A single arginine stands out from the site in question, a stretch of helix and loop otherwise rich in alanine and other small residues, with a pair of acidic side chains nearby. The target is a tetratricopeptide repeat protein from Streptomyces, possibly just one domain of it, and the binder is a nanobody, numbered here sequentially along its chain.

Target: MIHAKLGDLTAAEEHLHLALDIHGLDRKRTRAIVLADLGHVQLKRGNSETALATWREFLDCADGVQSVRINDGLTNIAARVTSMPDSRAAAELGERIAARA

Starting nanobody: QVQLVESGGGLVQPGGSLRLSCAASGITISTAWLGWYRQAPGKQRELVARSYTSGGTEYADSVKGRFTISRDNDKSTVYLQMNSLKPEDTAVYYCNIFRGDLDRGGIYYSWGQGTQVTVSS

Co-folded model of the target and the binder:
């Protein structure tokens, strides 16, 4: 995990968006890994609802994909979601992760 | 190994009360979402109450004001206090835990065996 100031997080998010433009739907595993990281950066920037939306896209993208990197992403997101403030979006995401596990 | 053991179910008259307990072992519950679900014959399992790590709770509309979920992290136990019970509350009640484990890797998503609650005259 990169230890970063707010400005560094802005740059990190910009790089992750560029990576999403490069890794379209035809590279599901790589795209899913980028989405997991993007959500993490968005959460660190205090954008919790945006992070949850990004992680929903991660789940859509990772559907049917088996890899250690995807499983690590699921575990990380599950831990973050259970530590977040209560919301229906967080609960829905947690339930989707649980159903896949 | 994670184990969840429910207790406290039984037969009760309408208007009565029951307190369900779920003892968790093999897992720290302080960083987990804990829940009570129920399933009546021929129906889908539904969320009854959830306890978030923040201390927040969520309830099904049908039980709000009558049921209270609580947890005791030190005893690794989650409770459901059920008051003003109605025949419609008759179901098997299951406790559930959800948590990601960054230390060992993986996701805990576990159910207890269930405890029967029957509300009838």

All structures and effects below came from computer modelling, and none was confirmed by experiment. Each step changed the incumbent, the best design up to that point, and was compared with it.

## Step 1: R50V/G100S/L102T

R50V/G100S/L102T ranked worse than the starting design, which stayed the incumbent. Arg50 in CDR2 had formed a salt bridge with the target's Glu95, while in CDR3 Gly100 had grazed the helix around Ala78 and Leu102 had packed on Asn76 and Ala79. Valine cannot make that bridge, but the variant had no reliable pose and no single change could be blamed.

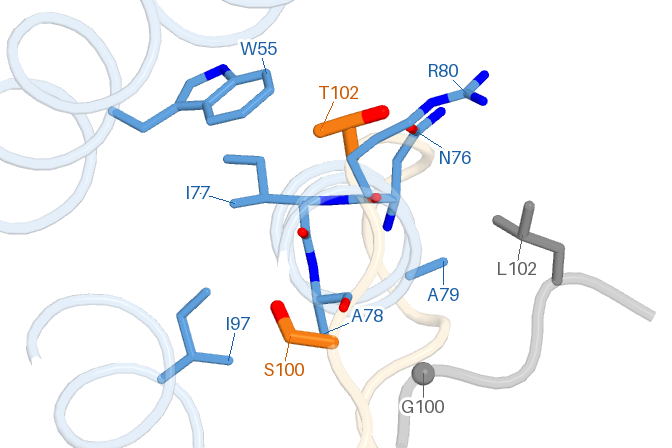
G100S and L102T laid onto the earlier pose near the target's Asn76, Ala78 and Ala79, with old side chains gray, new ones orange and target residues blue. In every panel, a dashed line is a polar contact in that particular model; the discussion ignores those that don't recur across predictions.

## Step 2: G100A

Predicted affinity was higher with G100A alone, and it became the incumbent. Where glycine had only brushed the target, Ala100 packed on Ala78 and hydrogen bonded through its backbone to Thr82. A methyl group probably filled a shallow gap over the helix. Nearby contacts shifted too: the binder's Tyr37 gained a hydrogen bond to the target's Glu95, and its Phe98 left Ala78.

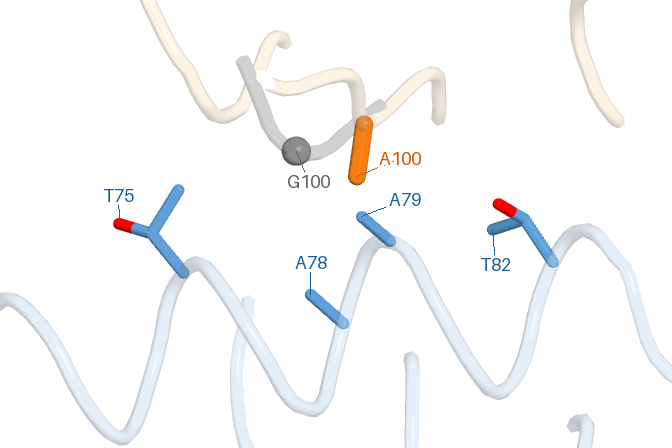
G100A beside the target's Thr75, Ala78, Ala79 and Thr82.

## Step 3: I107P

I107P ranked far worse and was dropped. Ile107 in CDR3 had packed on the target's Thr75, Ala78 and Ala98, and with proline the complex could not be modelled confidently. Proline has less reach and restricts the backbone, either of which could have unseated the loop.

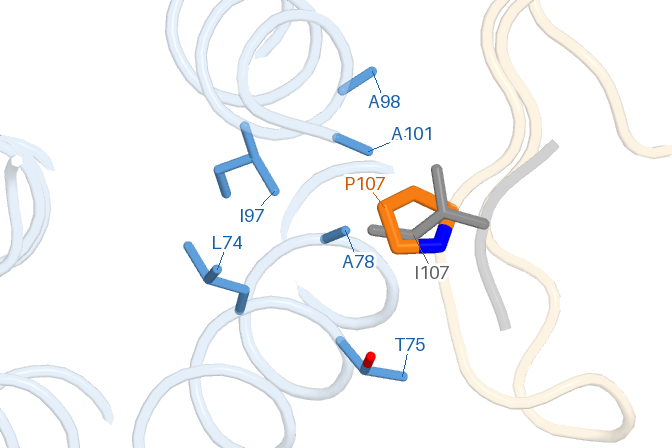
I107P with the target's Leu74, Thr75, Ala78 and Ala98.

## Step 4: Y109N

The predicted effect of Y109N was positive, so it joined G100A in the incumbent. Tyr109 in CDR3 had lain on the target's Ala98 and Ala99, whereas asparagine hydrogen bonded to the backbone of Ala98. A compact amide may suit this helix end better than a large ring. Elsewhere, the binder's Thr53 regained a hydrogen bond to the target's Thr82 backbone, and the Tyr37 bond was lost.

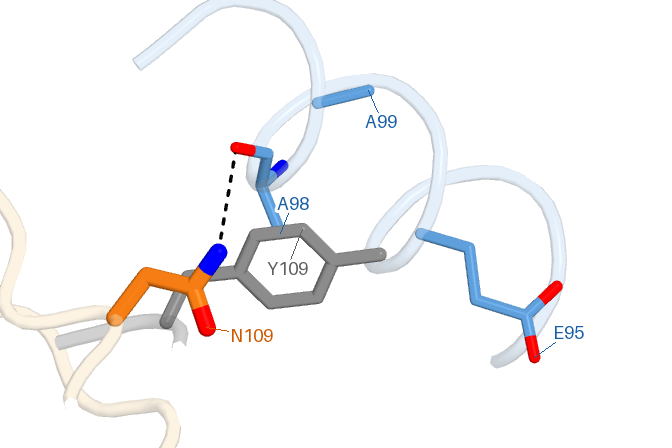
Y109N near the target's Glu95, Ala98 and Ala99.

## Step 5: G106R

G106R was predicted to stabilize the complex and was carried forward. Gly106 in CDR3 had made a backbone hydrogen bond to the target's Thr75, which Arg106 merely skimmed. The contacts did not explain the gain.

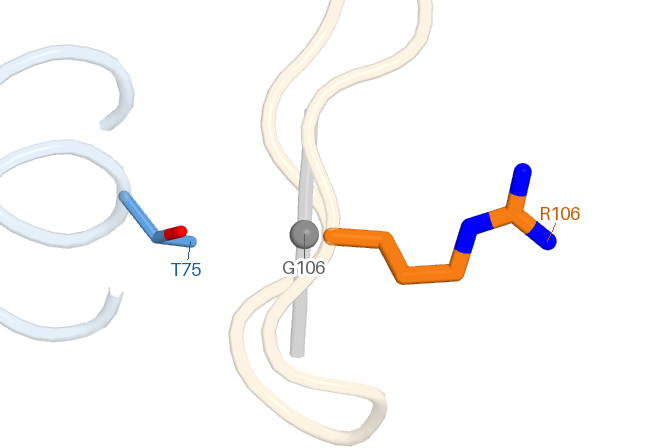
G106R next to the target's Thr75.

## Step 6: L102V/G105N/I107P

With L102V/G105N/I107P, predicted affinity was lower, and the incumbent stood. Asn105 reached the target's Asn71 and hydrogen bonded to Asp72 and Thr75, well beyond glycine's faint contact. However, Val102 gave up leucine's packing on Thr75, Asn76 and Ala79, and Pro107 kept Leu74 but traded Thr75, Ala78 and Ala101 for Ile97. Step 3 made proline the likeliest culprit, though it was not isolated here.

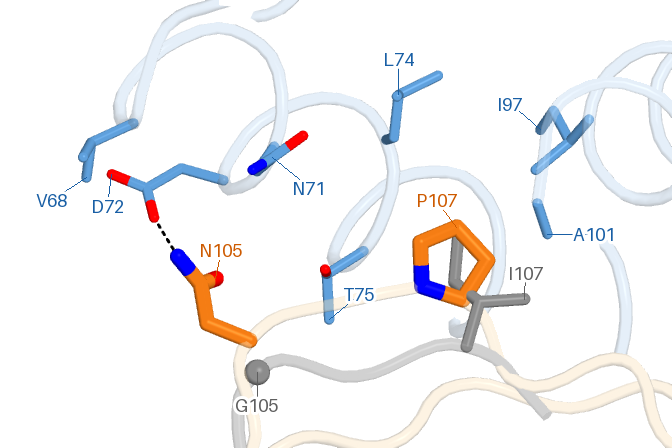
I107P and G105N among the target's Asn71, Asp72, Leu74, Thr75 and Ile97.

## Step 7: A32G/S54R/L102V

A32G/S54R/L102V ranked better, and all three changes entered the incumbent. Position 32 in CDR1 had no lasting target contact before or after. In CDR2, Ser54 had hydrogen bonded to the target's Asp86; the longer Arg54 instead bonded to the Ser83 backbone and lay along Met84 and Pro85. Val102 kept only Asn76 from leucine's contacts. The wider coverage of the target's loop may have helped, but credit could not be assigned to one change.

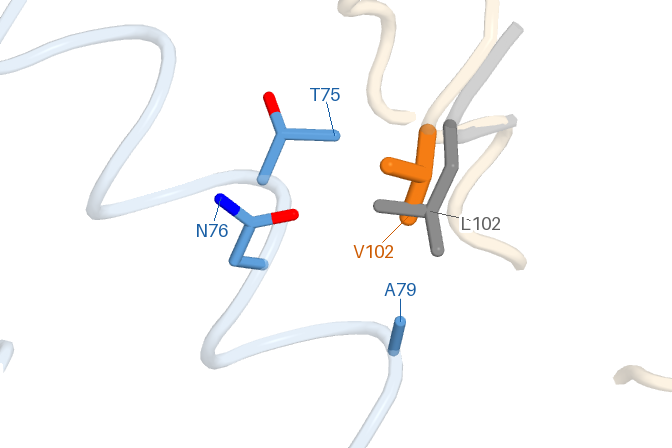
L102V facing the target's Thr75, Asn76 and Ala79.

## Step 8: I107P

On this new background, I107P had a strongly negative predicted effect and was discarded. Ile107 had been resting on the target's Leu74, Thr75, Ala78 and Ala101, and the variant gave no dependable pose. The branched hydrocarbon apparently helped hold CDR3 across these two helices.

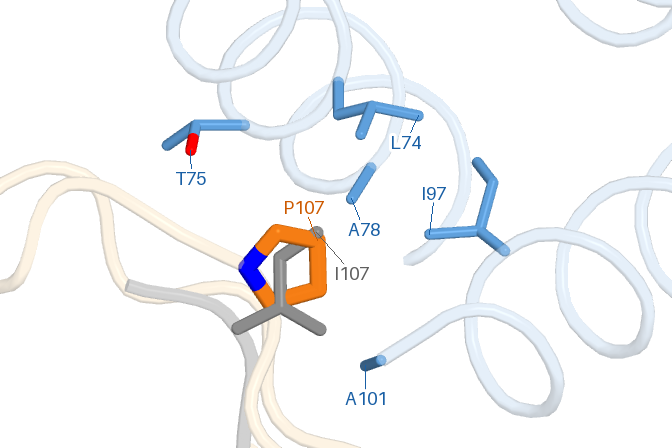
I107P with the target's Leu74, Thr75, Ala78, Ile97 and Ala101.

## Step 9: W33K

Predicted affinity was far lower for W33K, leaving the incumbent in place. Trp33 in CDR1 had covered the target's Val81, Thr82, Ala91 and Gly94, of which lysine kept only Thr82. The binder's Tyr52 also shifted from Asp86 toward Thr82, Met84 and Pro85. Small target residues leave room for a broad, flat ring, and a thin charged chain was probably a poor filler for that largely nonpolar space.

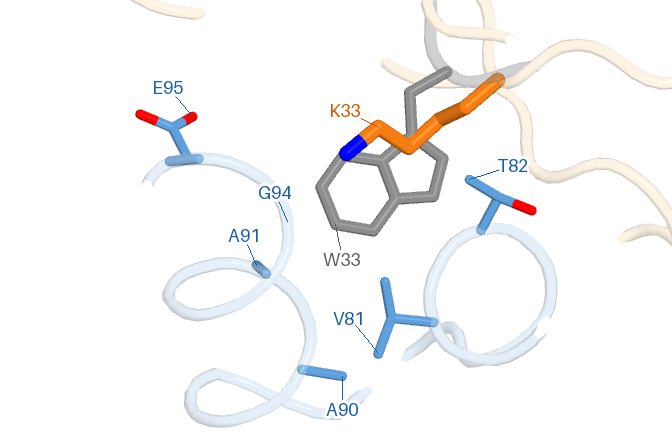
W33K over the target's Val81, Thr82, Ala91 and Gly94.

## Step 10: R54Q

R54Q ranked about the same, so the incumbent kept arginine. Gln54 preserved the hydrogen bond to the target's Ser83 backbone and packed on that residue instead of Met84 and Pro85. This suggested that a long hydrogen bond donor sufficed, with no need for the positive charge or the extra loop packing.

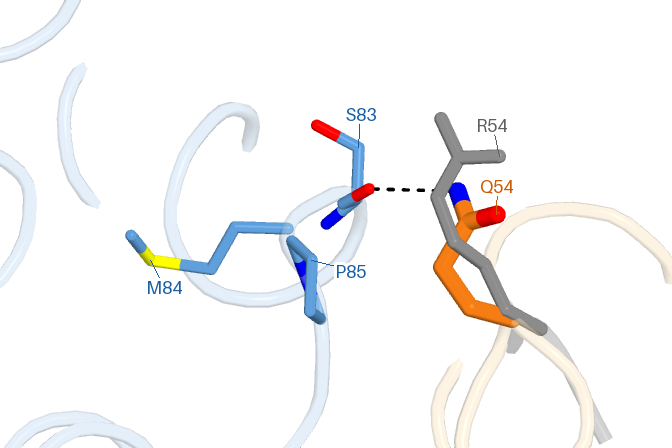
R54Q along the target's Ser83, Met84 and Pro85.

## Step 11: F98S

F98S was predicted to destabilize the complex greatly and was not kept. Phe98 in CDR3 had spanned the target's Thr82, Gly94, Ile97 and Ala98, and with serine no convincing pose emerged. A small hydroxyl side chain would presumably leave a hole in the hydrophobic center of the interface.

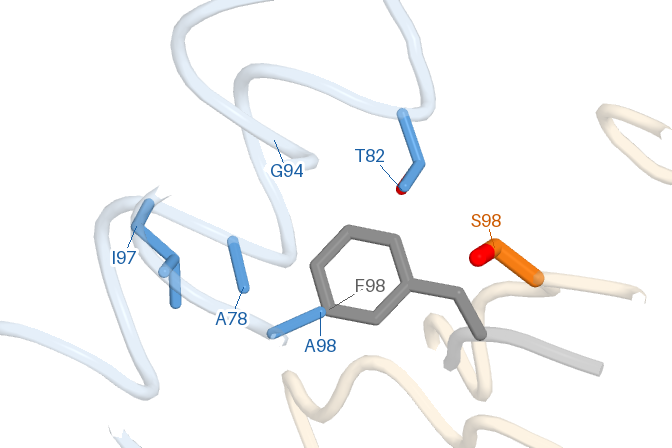
F98S amid the target's Thr82, Gly94, Ile97 and Ala98.

## Step 12: A100Q

A100Q ranked far below the incumbent and was set aside. The binder's Ala100 had sat against the target's Ala78 and Ala79, and the glutamine variant could not be placed with confidence. A gap that suited a methyl group probably had no room for a long polar side chain.

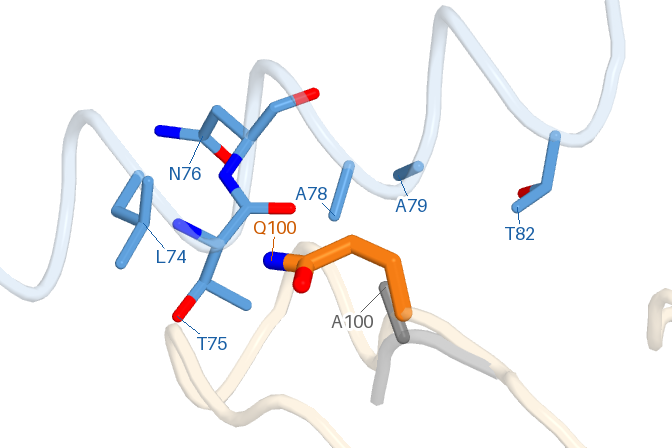
A100Q laid onto the earlier pose near the target's Thr75, Ala78, Ala79 and Thr82.

## Step 13: Y52H

The predicted effect of Y52H was negative, and tyrosine stayed. Tyr52 in CDR2 had packed on the target's Asp86 and Ala91. Histidine added a hydrogen bond to Asp86 but lost Ala91, suggesting that the larger ring's coverage was worth more than a polar bond that must compete with water.

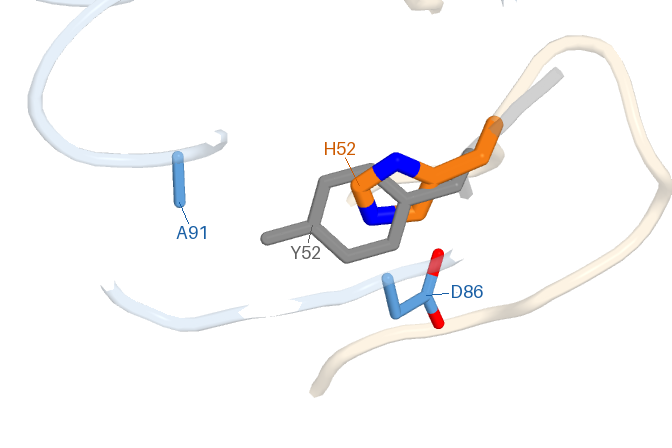
Y52H beside the target's Asp86 and Ala91.

## Step 14: A100G

Reverting with A100G gave lower predicted affinity, so alanine remained. Packing on the target's Ala78 and Ala79 faded to glancing contact, and the binder's Asn109 stopped packing on Ala98. A new backbone hydrogen bond from the binder's Gly56 to Asp86 did not compensate. With steps 2 and 12, this pointed to a space about the size of a methyl group.

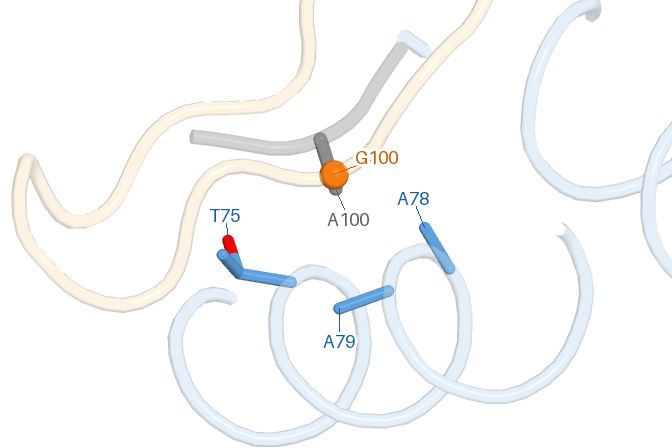
A100G facing the target's Thr75, Ala78 and Ala79.

## Step 15: R50M

R50M ranked worse and was not adopted. The binder's Arg50 had packed on and formed a salt bridge with the target's Glu95, despite lying close to the like-charged Arg88. Methionine removed that possible repulsion but held no steady contact, so the bridge seemed to be worth its cost.

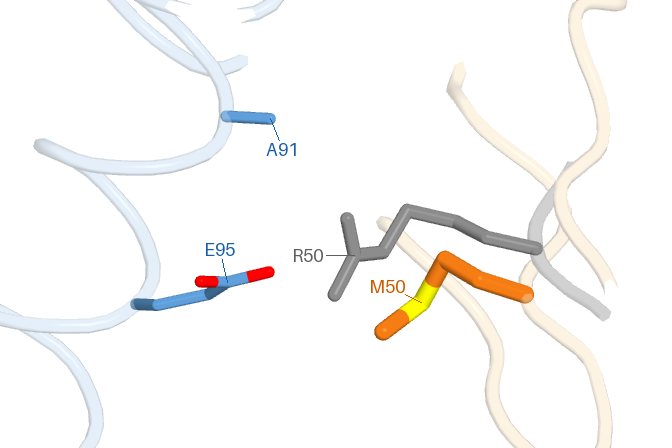
R50M near the target's Ala91 and Glu95.

## Step 16: R99G/D103R/I107P

For R99G/D103R/I107P, predicted affinity was far lower, and the incumbent was retained. The binder's Arg99 and Asp103 had made no stable target contacts; Gly99 only grazed Ala78 and Thr82, and Arg103 found no partner. Pro107 touched Thr75 and Ile97 but lost Leu74, Ala78 and Ala101. New backbone hydrogen bonds from the binder's Gly105 and Arg106 to Thr75 did not rescue the variant. The result fit the other proline variants, although the accompanying changes may have contributed.

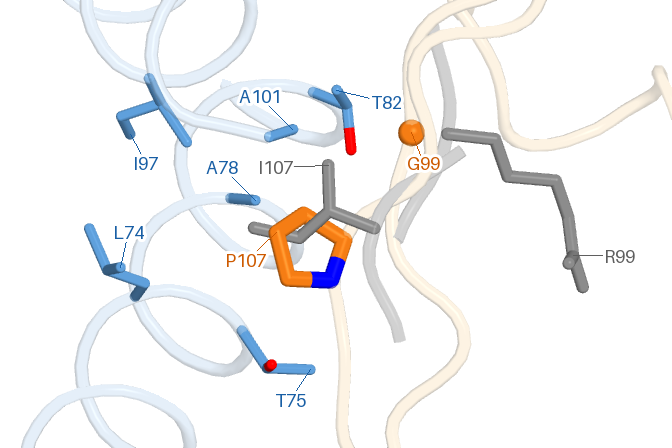
I107P and R99G with the target's Leu74, Thr75, Ala78, Thr82 and Ile97.

## Step 17: E58Y

E58Y had a large negative predicted effect and was rejected. Glu58 in CDR2 had formed a salt bridge with the target's Arg88, while tyrosine made no persistent contact. The binder's Arg50 also lost its packing on Glu95. Glu58 may therefore have both anchored Arg88 and offset the positive charge around Arg50.

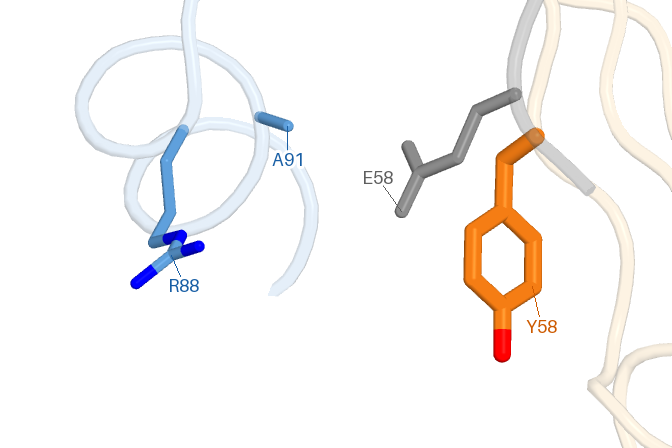
E58Y near the target's Arg88 and Ala91.

## What the predictions favor

The best design was the incumbent from step 7, carrying A32G/S54R/G100A/L102V/G106R/Y109N. It ranked far better than the start, and its interface was modelled with confidence.

Final nanobody: QVQLVESGGGLVQPGGSLRLSCAASGITISTGWLGWYRQAPGKQRELVARSYTRGGTEYADSVKGRFTISRDNDKSTVYLQMNSLKPEDTAVYYCNIFRADVDRGRIYNSWGQGTQVTVSS

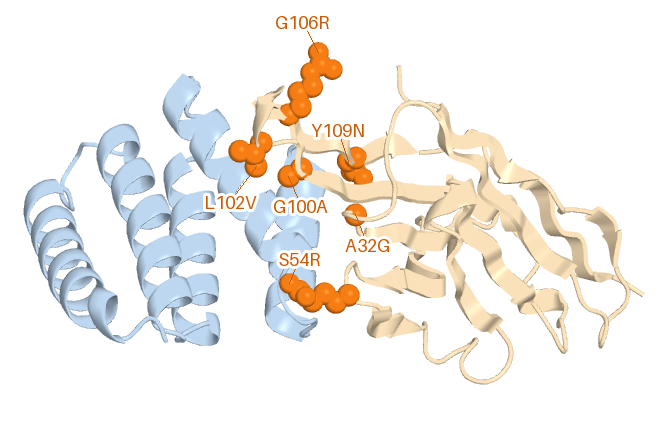
The whole final complex, with the target pale blue, the binder pale orange and side chains that differ from the start as orange spheres.

The predictions favored large hydrophobic side chains over the target's small helical residues: the binder's Trp33 on Val81, Thr82, Ala91 and Gly94, Phe98 around Gly94 and Ile97, and Ile107 on Leu74, Thr75 and Ala78. Where CDR3 ran close to Ala78 and Ala79, they preferred alanine at position 100 to either glycine or glutamine.

Around that core, they favored complementary charges, with the binder's Glu58 facing the target's Arg88 and its Arg50 facing Glu95, and tyrosine over histidine at position 52. The target's exposed backbone suited hydrogen bond donors: asparagine at binder position 109 for Ala98, and arginine or glutamine at 54 for Ser83. Arg106 helped for unclear reasons, and Gly32 and Val102 were never tested alone.

The changes to avoid, by these predictions, were proline at 107, small or charged replacements for the core aromatics, bulk at 100, and removal of either salt bridge. Extra hydrogen bonds generally did not make up for lost core packing.